The target was a response regulator receiver domain-containing protein from Flavobacterium, and the binder was a 78-residue minibinder.

Target sequence: MVFYADDDGDDLEVFTDIVSGLGRKVMTFSYGDALISQLKNPPPAAGIIFLDINMPLRSGFDILEEIRAAEHWRDLPVVMLSTSDNPDNVKKCMMLGANFYICKSPNFKKLSQSISRALTINWEVFQPSEKEFFCT

Starting binder: MSPERRARVERILREYLEAVRRGDTGIDPRDLLDILDDEQKDYLYELGTRGKRGDSNPRVREFIRRLFRLYRAWYAAQ

Predicted starting complex, target first:
Amino acid sequence: MVFYADDDGDDLEVFTDIVSGLGRKVMTFSYGDALISQLKNPPPAAGIIFLDINMPLRSGFDILEEIRAAEHWRDLPVVMLSTSDNPDNVKKCMMLGANFYICKSPNFKKLSQSISRALTINWEVFQPSEKEFFCT
Amino acid sequence: MSPERRARVERILREYLEAVRRGDTGIDPRDLLDILDDEQKDYLYELGTRGKRGDSNPRVREFIRRLFRLYRAWYAAQ
């Protein structure tokens, strides 16, 4: 199951359309702690997690830190999906242990391609450089 | 796509959004999408995504939401 947390309902809808169009099942969450609650109470279990950074209550950074601190979830693929291309945010996500960073493209085809790539990466062997970590 | 073709998409979107903001009736996002070619449709979506951040008018936001759903349905059918 693909999990996605973002407080923007329009972004949740777009993501769902893209992922469902790729033949994958998706569950969306309007805030990070709802995603955490679902992780604690499977089924469904997450196979990959997408996180927006700017969310109310706790940020995507905070959620990423919690996921990486829990031994049971430590190896879950986590992809950051954010409007920001700020290098400091990208580096922070990489240091906190995110697997990949997608800057949300306003171009639908580019956004779809970036998400599709994240869904096809073999995360067990993907060890990106800083340049490979950031998908534009 | 030429600057002239981009400018046409920008002008048309602006005219529709102003009509929606005024509260004009019969402003259908389907009509807007139907007069654009494939490349212009992609550009229209891009413009709307960038412009979404700056408009608090609920009629405009709903129009853009409807327009985007139509665009994604069209895109999926290609």
């Amino acid at each position: 199951m693909v999990f996605y947390a973002d407080d923007d309902g329009d972004d949740l809808e777009v993501f769902t359309d893209i992922v469902s169009g790729l033949g994958r099942k998706v569950m969306t969450f309007s805030y990070g702690d709802a995603l955490i609650s679902q992780l604690k109470n499977p089924p469904p279990a997450a196979g990959i997690i997408f996180l927006d950074i700017n969310m109310p209550l706790r940020s995507g950074f905070d959620i990423l830190e919690e996921i990486r601190a829990a031994e049971h979830w430590r190896d879950l693929p986590v992809v950051m999906l954010s409007t920001s291309d700020n290098p400091d945010n990208v580096k922070k996500c990489m240091m906190l242990g995110a697997n990949f960073y997608i800057c949300k493209s306003p171009n639908f085809k580019k956004l779809s391609q970036s998400i599709s790539r994240a869904l096809t990466i073999n995360w067990e062997v993907f060890q990106p450089s800083e340049k490979e970590f950031f998908c534009t | 796509m030429s600057p002239e073709r981009r400018a046409r998409v920008e002008r048309i979107l602006r005219e529709y959004l102003e009509a929606v903001r005024r509260g004009d009736t019969g402003i259908d996002p389907r009509d807007l999408l139907d007069i654009l070619d494939d490349e212009q449709k992609d550009y229209l979506y891009e413009l709307g995504t960038r412009g979404k951040r700056g408009d608090s008018n609920p009629r405009v936001r709903e129009f853009i939401r409807r327009l985007f759903r139509l665009y994604r349905a069209w895109y999926a059918a290609q």

The site combined the target's acidic D8, D10, D11, E13 and D17 with V14, T83 and the stretch K104, S105, P106, N107, F108 and K109. The binder faced it with helices 3 and 4. All structures and binding effects here were computational predictions, not experimental measurements. Each design was built on and compared with the reference, the best design up to that point.

## Design 1

Y45E/K52V/Y71F/R72E changed Y45 and Y71, which lay against target F108, and K52, which paired with target D8 and D11. R72 had bridged target E13 and D17 and touched V14 and F108. With these mutations, the predicted complex was far weaker and had no reliable pose. Removing positive charge and adding negative charge probably clashed with the acidic site.

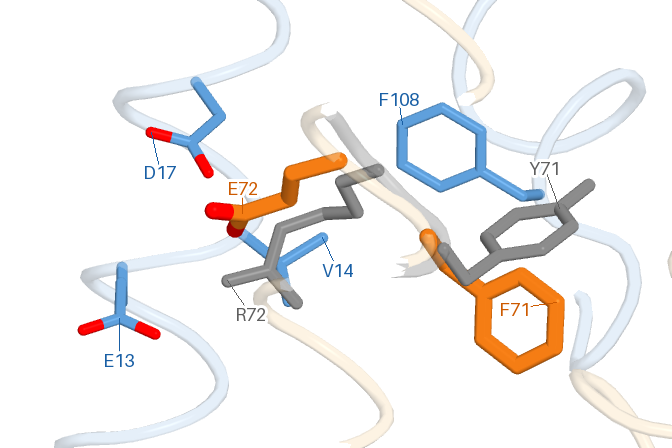
R72E and Y71F, overlaid on the reference pose near target E13, D17 and F108, with old side chains gray, new ones orange and target residues blue. The close-ups each come from a single predicted structure, whose polar contacts are dashed; a bond that most other predictions lack is treated as absent in the text.

## Design 2

T49S/R65E/R72V/Y75F altered T49 (on target P106), R65 (paired with target D10), R72 and Y75 (on target F108 and K109). The predicted interaction was strongly disfavoured, and its geometry was uncertain. Valine cannot form salt bridges, and E65 would likely repel target D10.

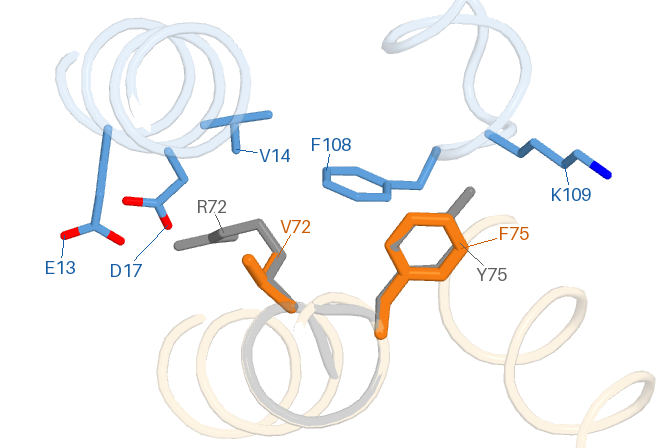
R72V and Y75F, overlaid on the reference pose near target E13, D17, F108 and K109.

## Design 3

E46I/R65L/R72Q replaced E46, which rested on target P106, and the salt-bridging R65 and R72. Adding these mutations made modelled binding much weaker, without a dependable placement. No acid was added this time, suggesting that losing helix 4's positive charges could be costly in itself.

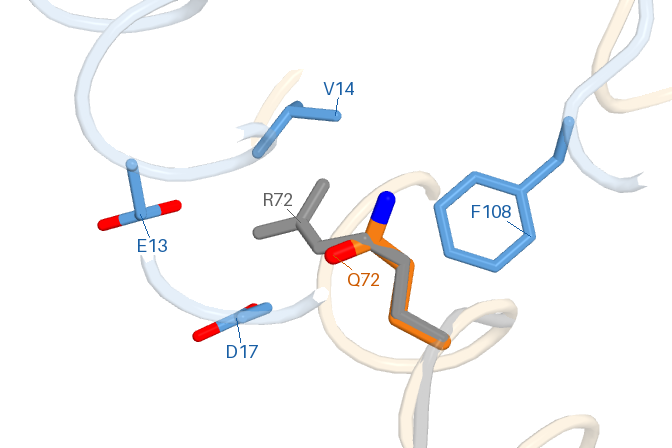
R72Q, overlaid on the reference pose near target E13, V14, D17 and F108.

## Design 4

Y45W/R50L/Y75H changed Y45 and Y75, both on target F108, and R50, on target P106. The binder was predicted to be far less sticky, and its position was unresolved. Tryptophan may have been too bulky beside target F108, but the mutations could not be judged separately.

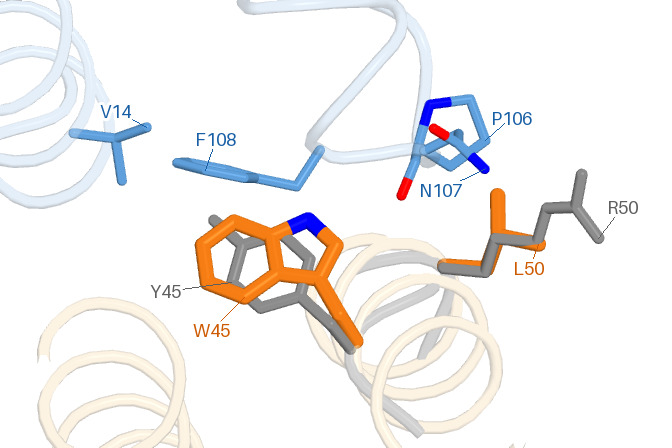
Y45W and R50L near target V14, P106, N107 and F108.

## Design 5

E46S/K52A/R72K shortened E46, on target P106, and K52, paired with target D8 and D11, and put lysine in place of R72 at target E13 and D17. Relative to the reference, predicted affinity fell sharply and no convincing complex emerged. Alanine removed a charge, and lysine may not span neighbouring acids as arginine's broad guanidinium group can.

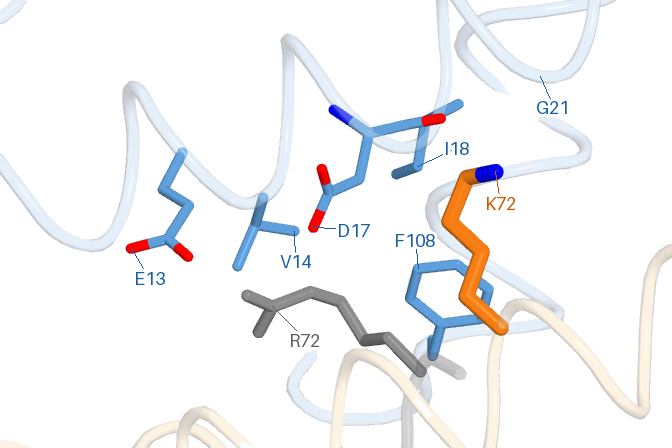
R72K near target E13, V14, D17 and F108.

## Design 6

R50Y/K52R/F68M changed R50 (on target P106), K52 (paired with target D8 and D11) and F68, which had no stable target contact. When these were introduced, the modelled complex was far tighter, and it became the reference.

Y50 stayed on target P106, R52 formed salt bridges with target D10 and D11, and M68 made no lasting contact. Binder R53 also paired with target D11, and binder E46 hydrogen-bonded to target N107. Arginine's reach into the acidic cluster was a plausible explanation, though no mutation was tested alone.

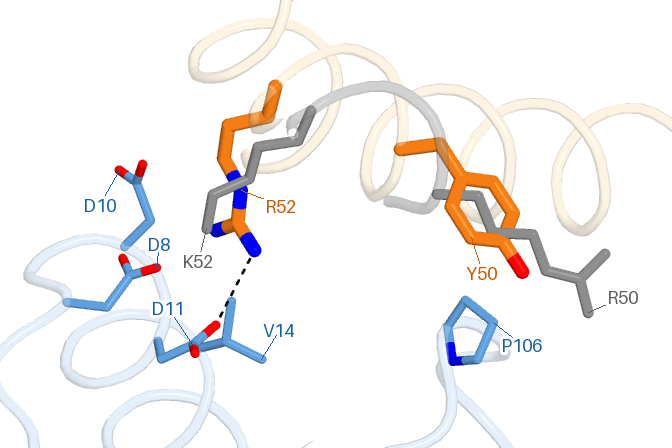
K52R and R50Y near target D8, D10, D11 and P106.

## Design 7

R5E/I35E/Y50L changed R5 in helix 1 and I35 in helix 2, neither in steady contact, and Y50, on target P106. The predicted interaction was favoured, and all three mutations were carried forward.

L50 still covered target P106, the new glutamates stayed off the interface, and binder D42 gained contact with target K109. Leucine's nonpolar surface may suit the proline ring, although the distant mutations could also have contributed. Leucine's fit here made R50L a less likely culprit in design 4.

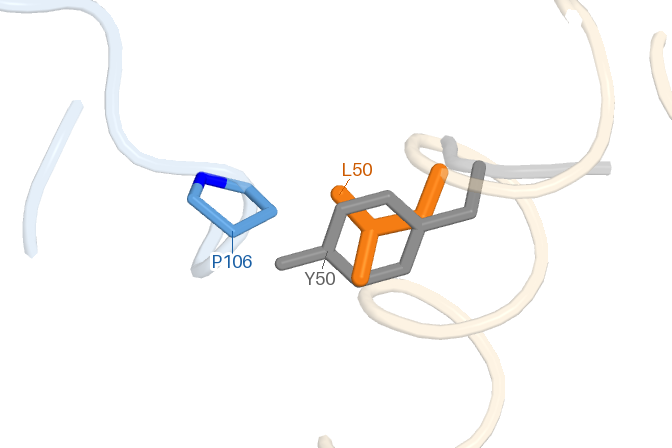
Y50L beside target P106.

## Design 8

Y45A/R52M/R65H replaced Y45 (on target F108), R52 (by now bridging target D8, D10 and D11) and R65 (paired with target D10). Adding them made computed binding much weaker and left the pose in doubt. Alanine lacks a ring, and methionine and mostly neutral histidine were probably poor partners for aspartates.

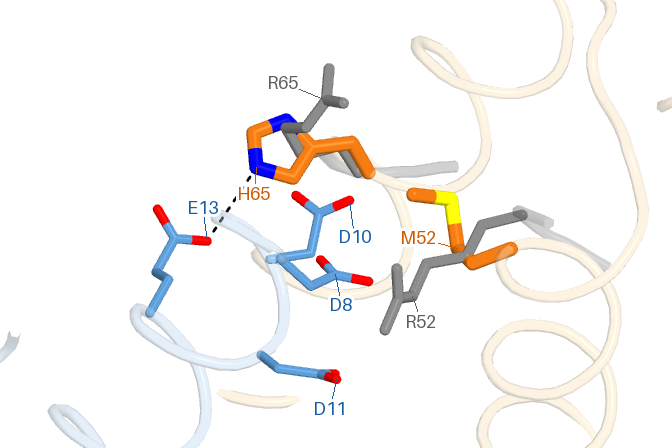
R52M and R65H near target D8, D10, D11 and E13.

## Design 9

D42P/Y45F/L50F/R72Y altered D42 (paired with target K109), Y45 (on target F108), L50 (on target P106) and R72 (paired with target E13 and D17). The modelled binder became far less sticky and could not be placed reliably. Lost salt bridges and a proline distorting helix 3 were both possible causes, obscuring any effect of the milder Y45F.

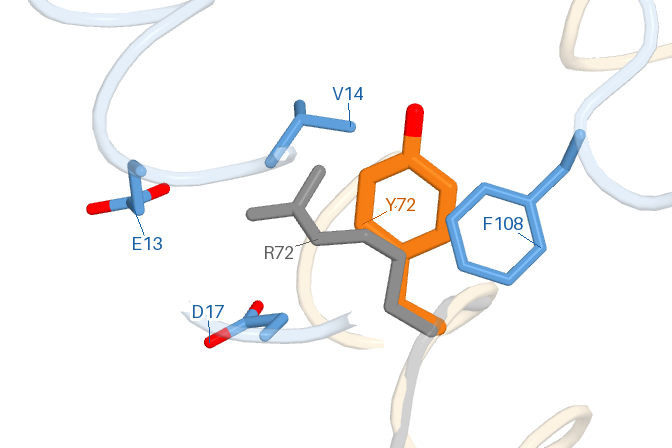
R72Y, overlaid on the reference pose near target E13, V14, D17 and F108.

## Design 10

E46L/R52E/R53S/Y71R changed E46 (at target P106 and N107), R52 and R53 (both paired with target aspartates) and Y71 (on target F108). Compared with the reference, affinity was predicted to drop steeply, with no trustworthy pose. E52 would face the acidic cluster with a like charge, and R71 likely lost the aromatic contact.

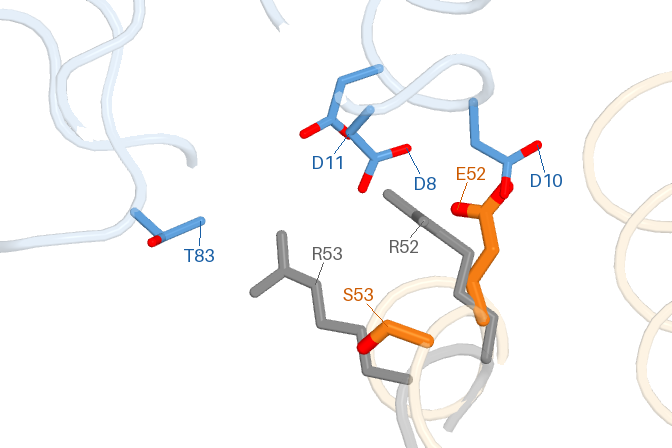
R52E and R53S, overlaid on the reference pose near target D8, D10, D11 and T83.

## Design 11

V20A/G48A/G51A/Y75H changed V20 in helix 1 and G48 and G51 in helix 3, none steadily touching the target, plus Y75, on target F108 and K109. With these mutations the predicted complex was tighter, and it became the reference.

H75 touched only target F108, and the alanines made no stable contacts. Binder R53 now lay against target T83 and hydrogen-bonded to the K104 backbone, while binder D42 lost its packing with target K109 but kept the salt bridge. Alanine favours helices more than glycine does, so helix 3 may have been steadied. With Y75H also tolerated, Y45W became the main suspect in design 4.

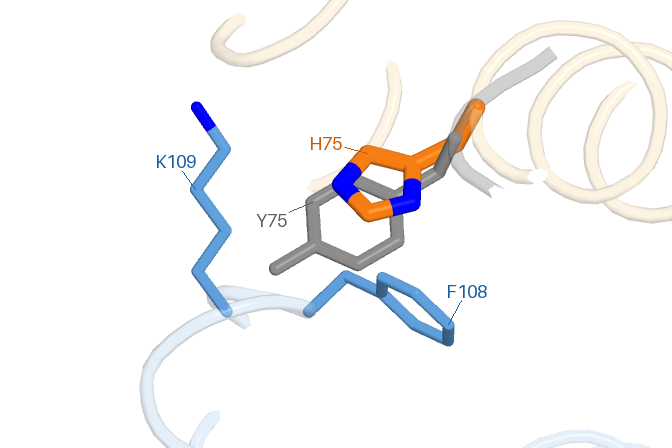
Y75H near target F108 and K109.

## Design 12

D42T/R52Y/R53K/R69N replaced D42 (paired with target K109), R52 (at the target's aspartates), R53 (at target T83 and K104) and R69 (paired with target E13). The computed interaction was heavily disfavoured, and no clear binding mode remained. Neutral residues at 42, 52 and 69 probably stripped away too much charge pairing.

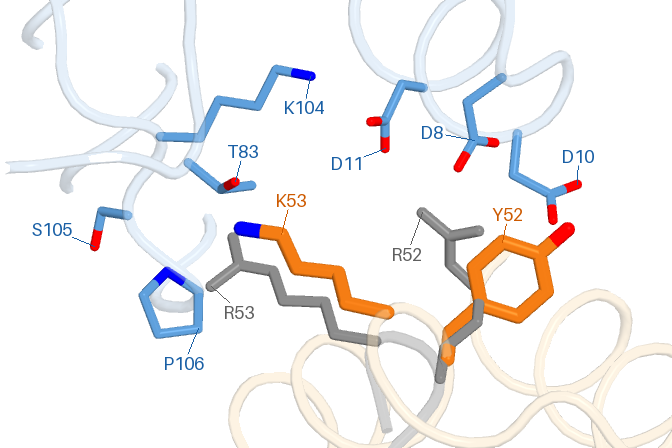
R52Y and R53K, overlaid on the reference pose near target D8, D10, D11, T83 and K104.

## Design 13

E46L/R52W/R65Y changed E46, on target P106, and R52 and R65, which shared target D10. These additions made predicted binding far weaker, with an uncertain pose. Large aromatic rings apparently could not stand in for positive charge among the carboxylates.

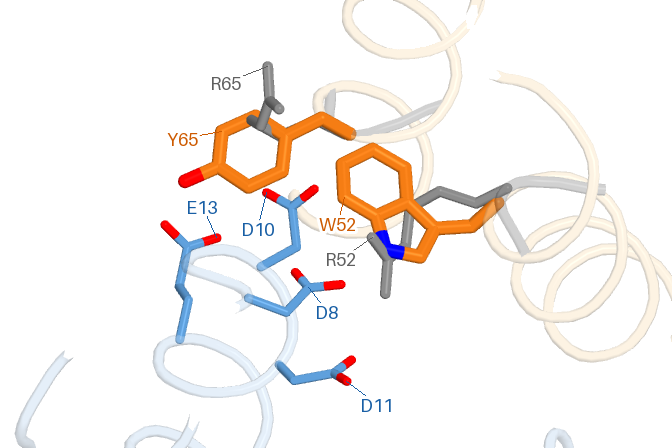
R52W and R65Y, overlaid on the reference pose near target D8, D10, D11 and E13.

## Design 14

Y45G/R52K/R53K/R65L altered Y45 (on target F108), R52 (at the target's aspartates), R53 (at target T83 and K104) and R65 (at target D10). The binder was predicted to be much less sticky and found no settled position. The lysines retained charge, but losing the Y45 ring and the R65 salt bridge could have explained the result regardless.

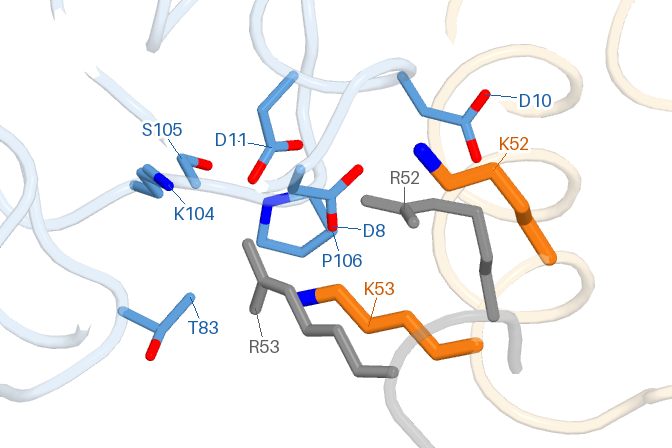
R52K and R53K near target D8, D10, D11, T83 and K104.

## Design 15

D42S/E46Q/R53Y changed D42 (paired with target K109), E46 (on target P106) and R53 (at target T83 and the K104 backbone). Against the reference, predicted affinity was greatly reduced. Q46 touched target P106 and N107, but S42 had no stable contact and Y53 only grazed target D8, D11 and T83. The lost salt bridge and backbone hydrogen bond were the likely costs.

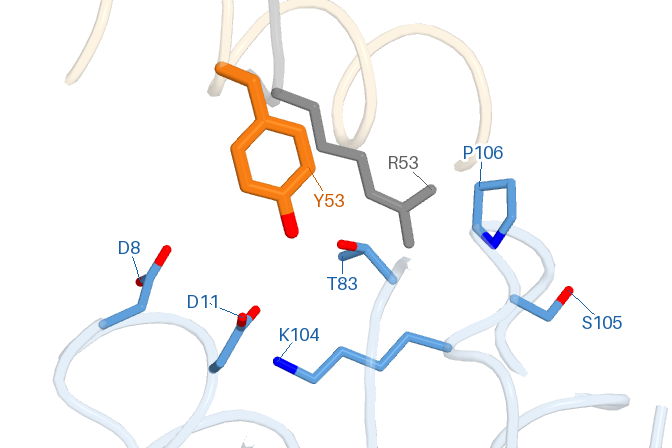
R53Y near target D8, D11, T83 and K104.

## Design 16

I27Y/E46Y/L50R/R52Y replaced I27, a loop residue off the interface, E46 and L50, both on target P106, and R52, which bridged target D8, D10 and D11. Once these were introduced, the modelled complex was far weaker.

Y46 and R50 still touched target P106, and Y27 stayed clear. Y52 touched and hydrogen-bonded to target D10, while binder R53 lost target T83. A neutral hydroxyl was probably a poor substitute for the salt bridges.

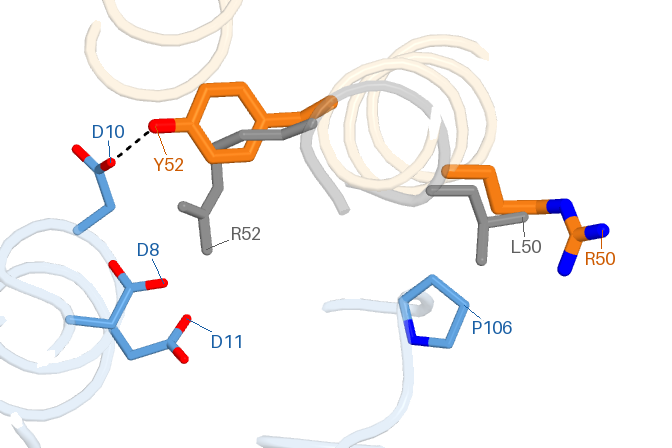
R52Y and L50R near target D8, D10, D11 and P106.

## Design 17

Y45V/R53I/M68L changed Y45 (on target F108), R53 (at target T83 and K104) and M68, which just brushed target V14. The predicted interaction was strongly disfavoured, with no credible pose. Valine offers less surface than tyrosine, isoleucine's side chain cannot hydrogen-bond, and both β-branched residues may have unsettled helix 3.

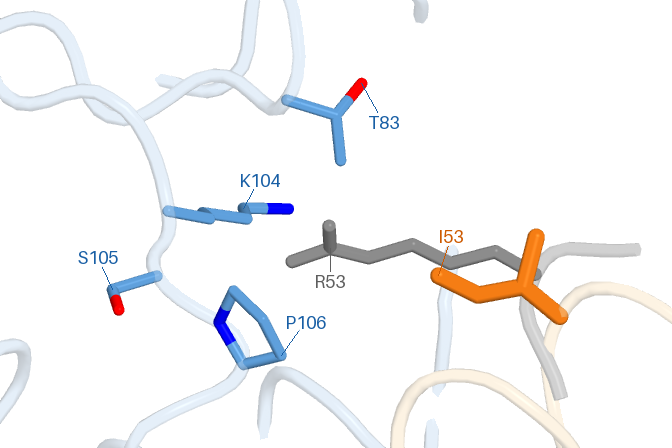
R53I near target T83, K104, S105 and P106.

## Design 18

I27P/Q40E/N57D changed loop residues I27 and N57 and helix 3 residue Q40, none in steady contact with the target. Adding them left predicted binding about the same, and the reference was kept. The new residues also stayed off the interface, which probably explained the tolerance.

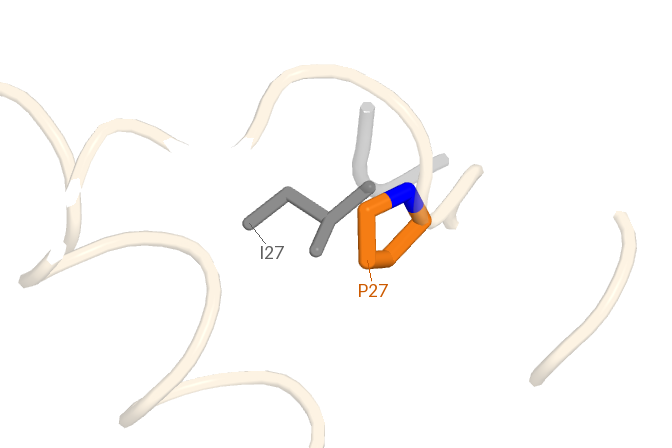
I27P, with no target residue close enough to be drawn.

## Final design and site preferences

Design 11 was best overall, with a confidently modelled interface and far better predicted binding than the start. It carried R5E/V20A/I35E/G48A/R50L/G51A/K52R/F68M/Y75H.

Final binder: MSPEERARVERILREYLEAARRGDTGIDPRDLLDELDDEQKDYLYELATLARRGDSNPRVREFIRRLMRLYRAWHAAQ

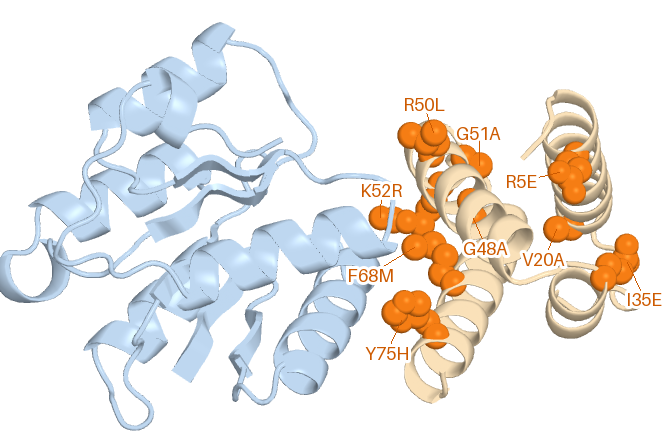
The final complex, with the target pale blue, the binder pale orange and side chains differing from the start as orange spheres.

Mutations always came in groups, so preferences at single positions were inferred. The predictions favoured arginines along the target's acidic face: binder R52 at D8, D10 and D11, R65 at D10, R69 at E13, and R72 at E13 and D17. Binder R53 added contact with target T83 and a hydrogen bond to the K104 backbone, and the acidic binder D42 paired with target K109.

They also favoured rings around target F108, namely binder Y45, Y71 and H75, with tyrosine workable at 75 too. Target P106 was covered by binder E46, T49 and a nonpolar L50, while helix-favouring alanines at 48 and 51 may have supported that face.

The predictions argued against acidic or neutral replacements for the interface arginines, and gave no support for lysine there. They also argued against removing the charge of binder D42 or replacing Y45 or E46, since every design that did so was computed to bind far more weakly.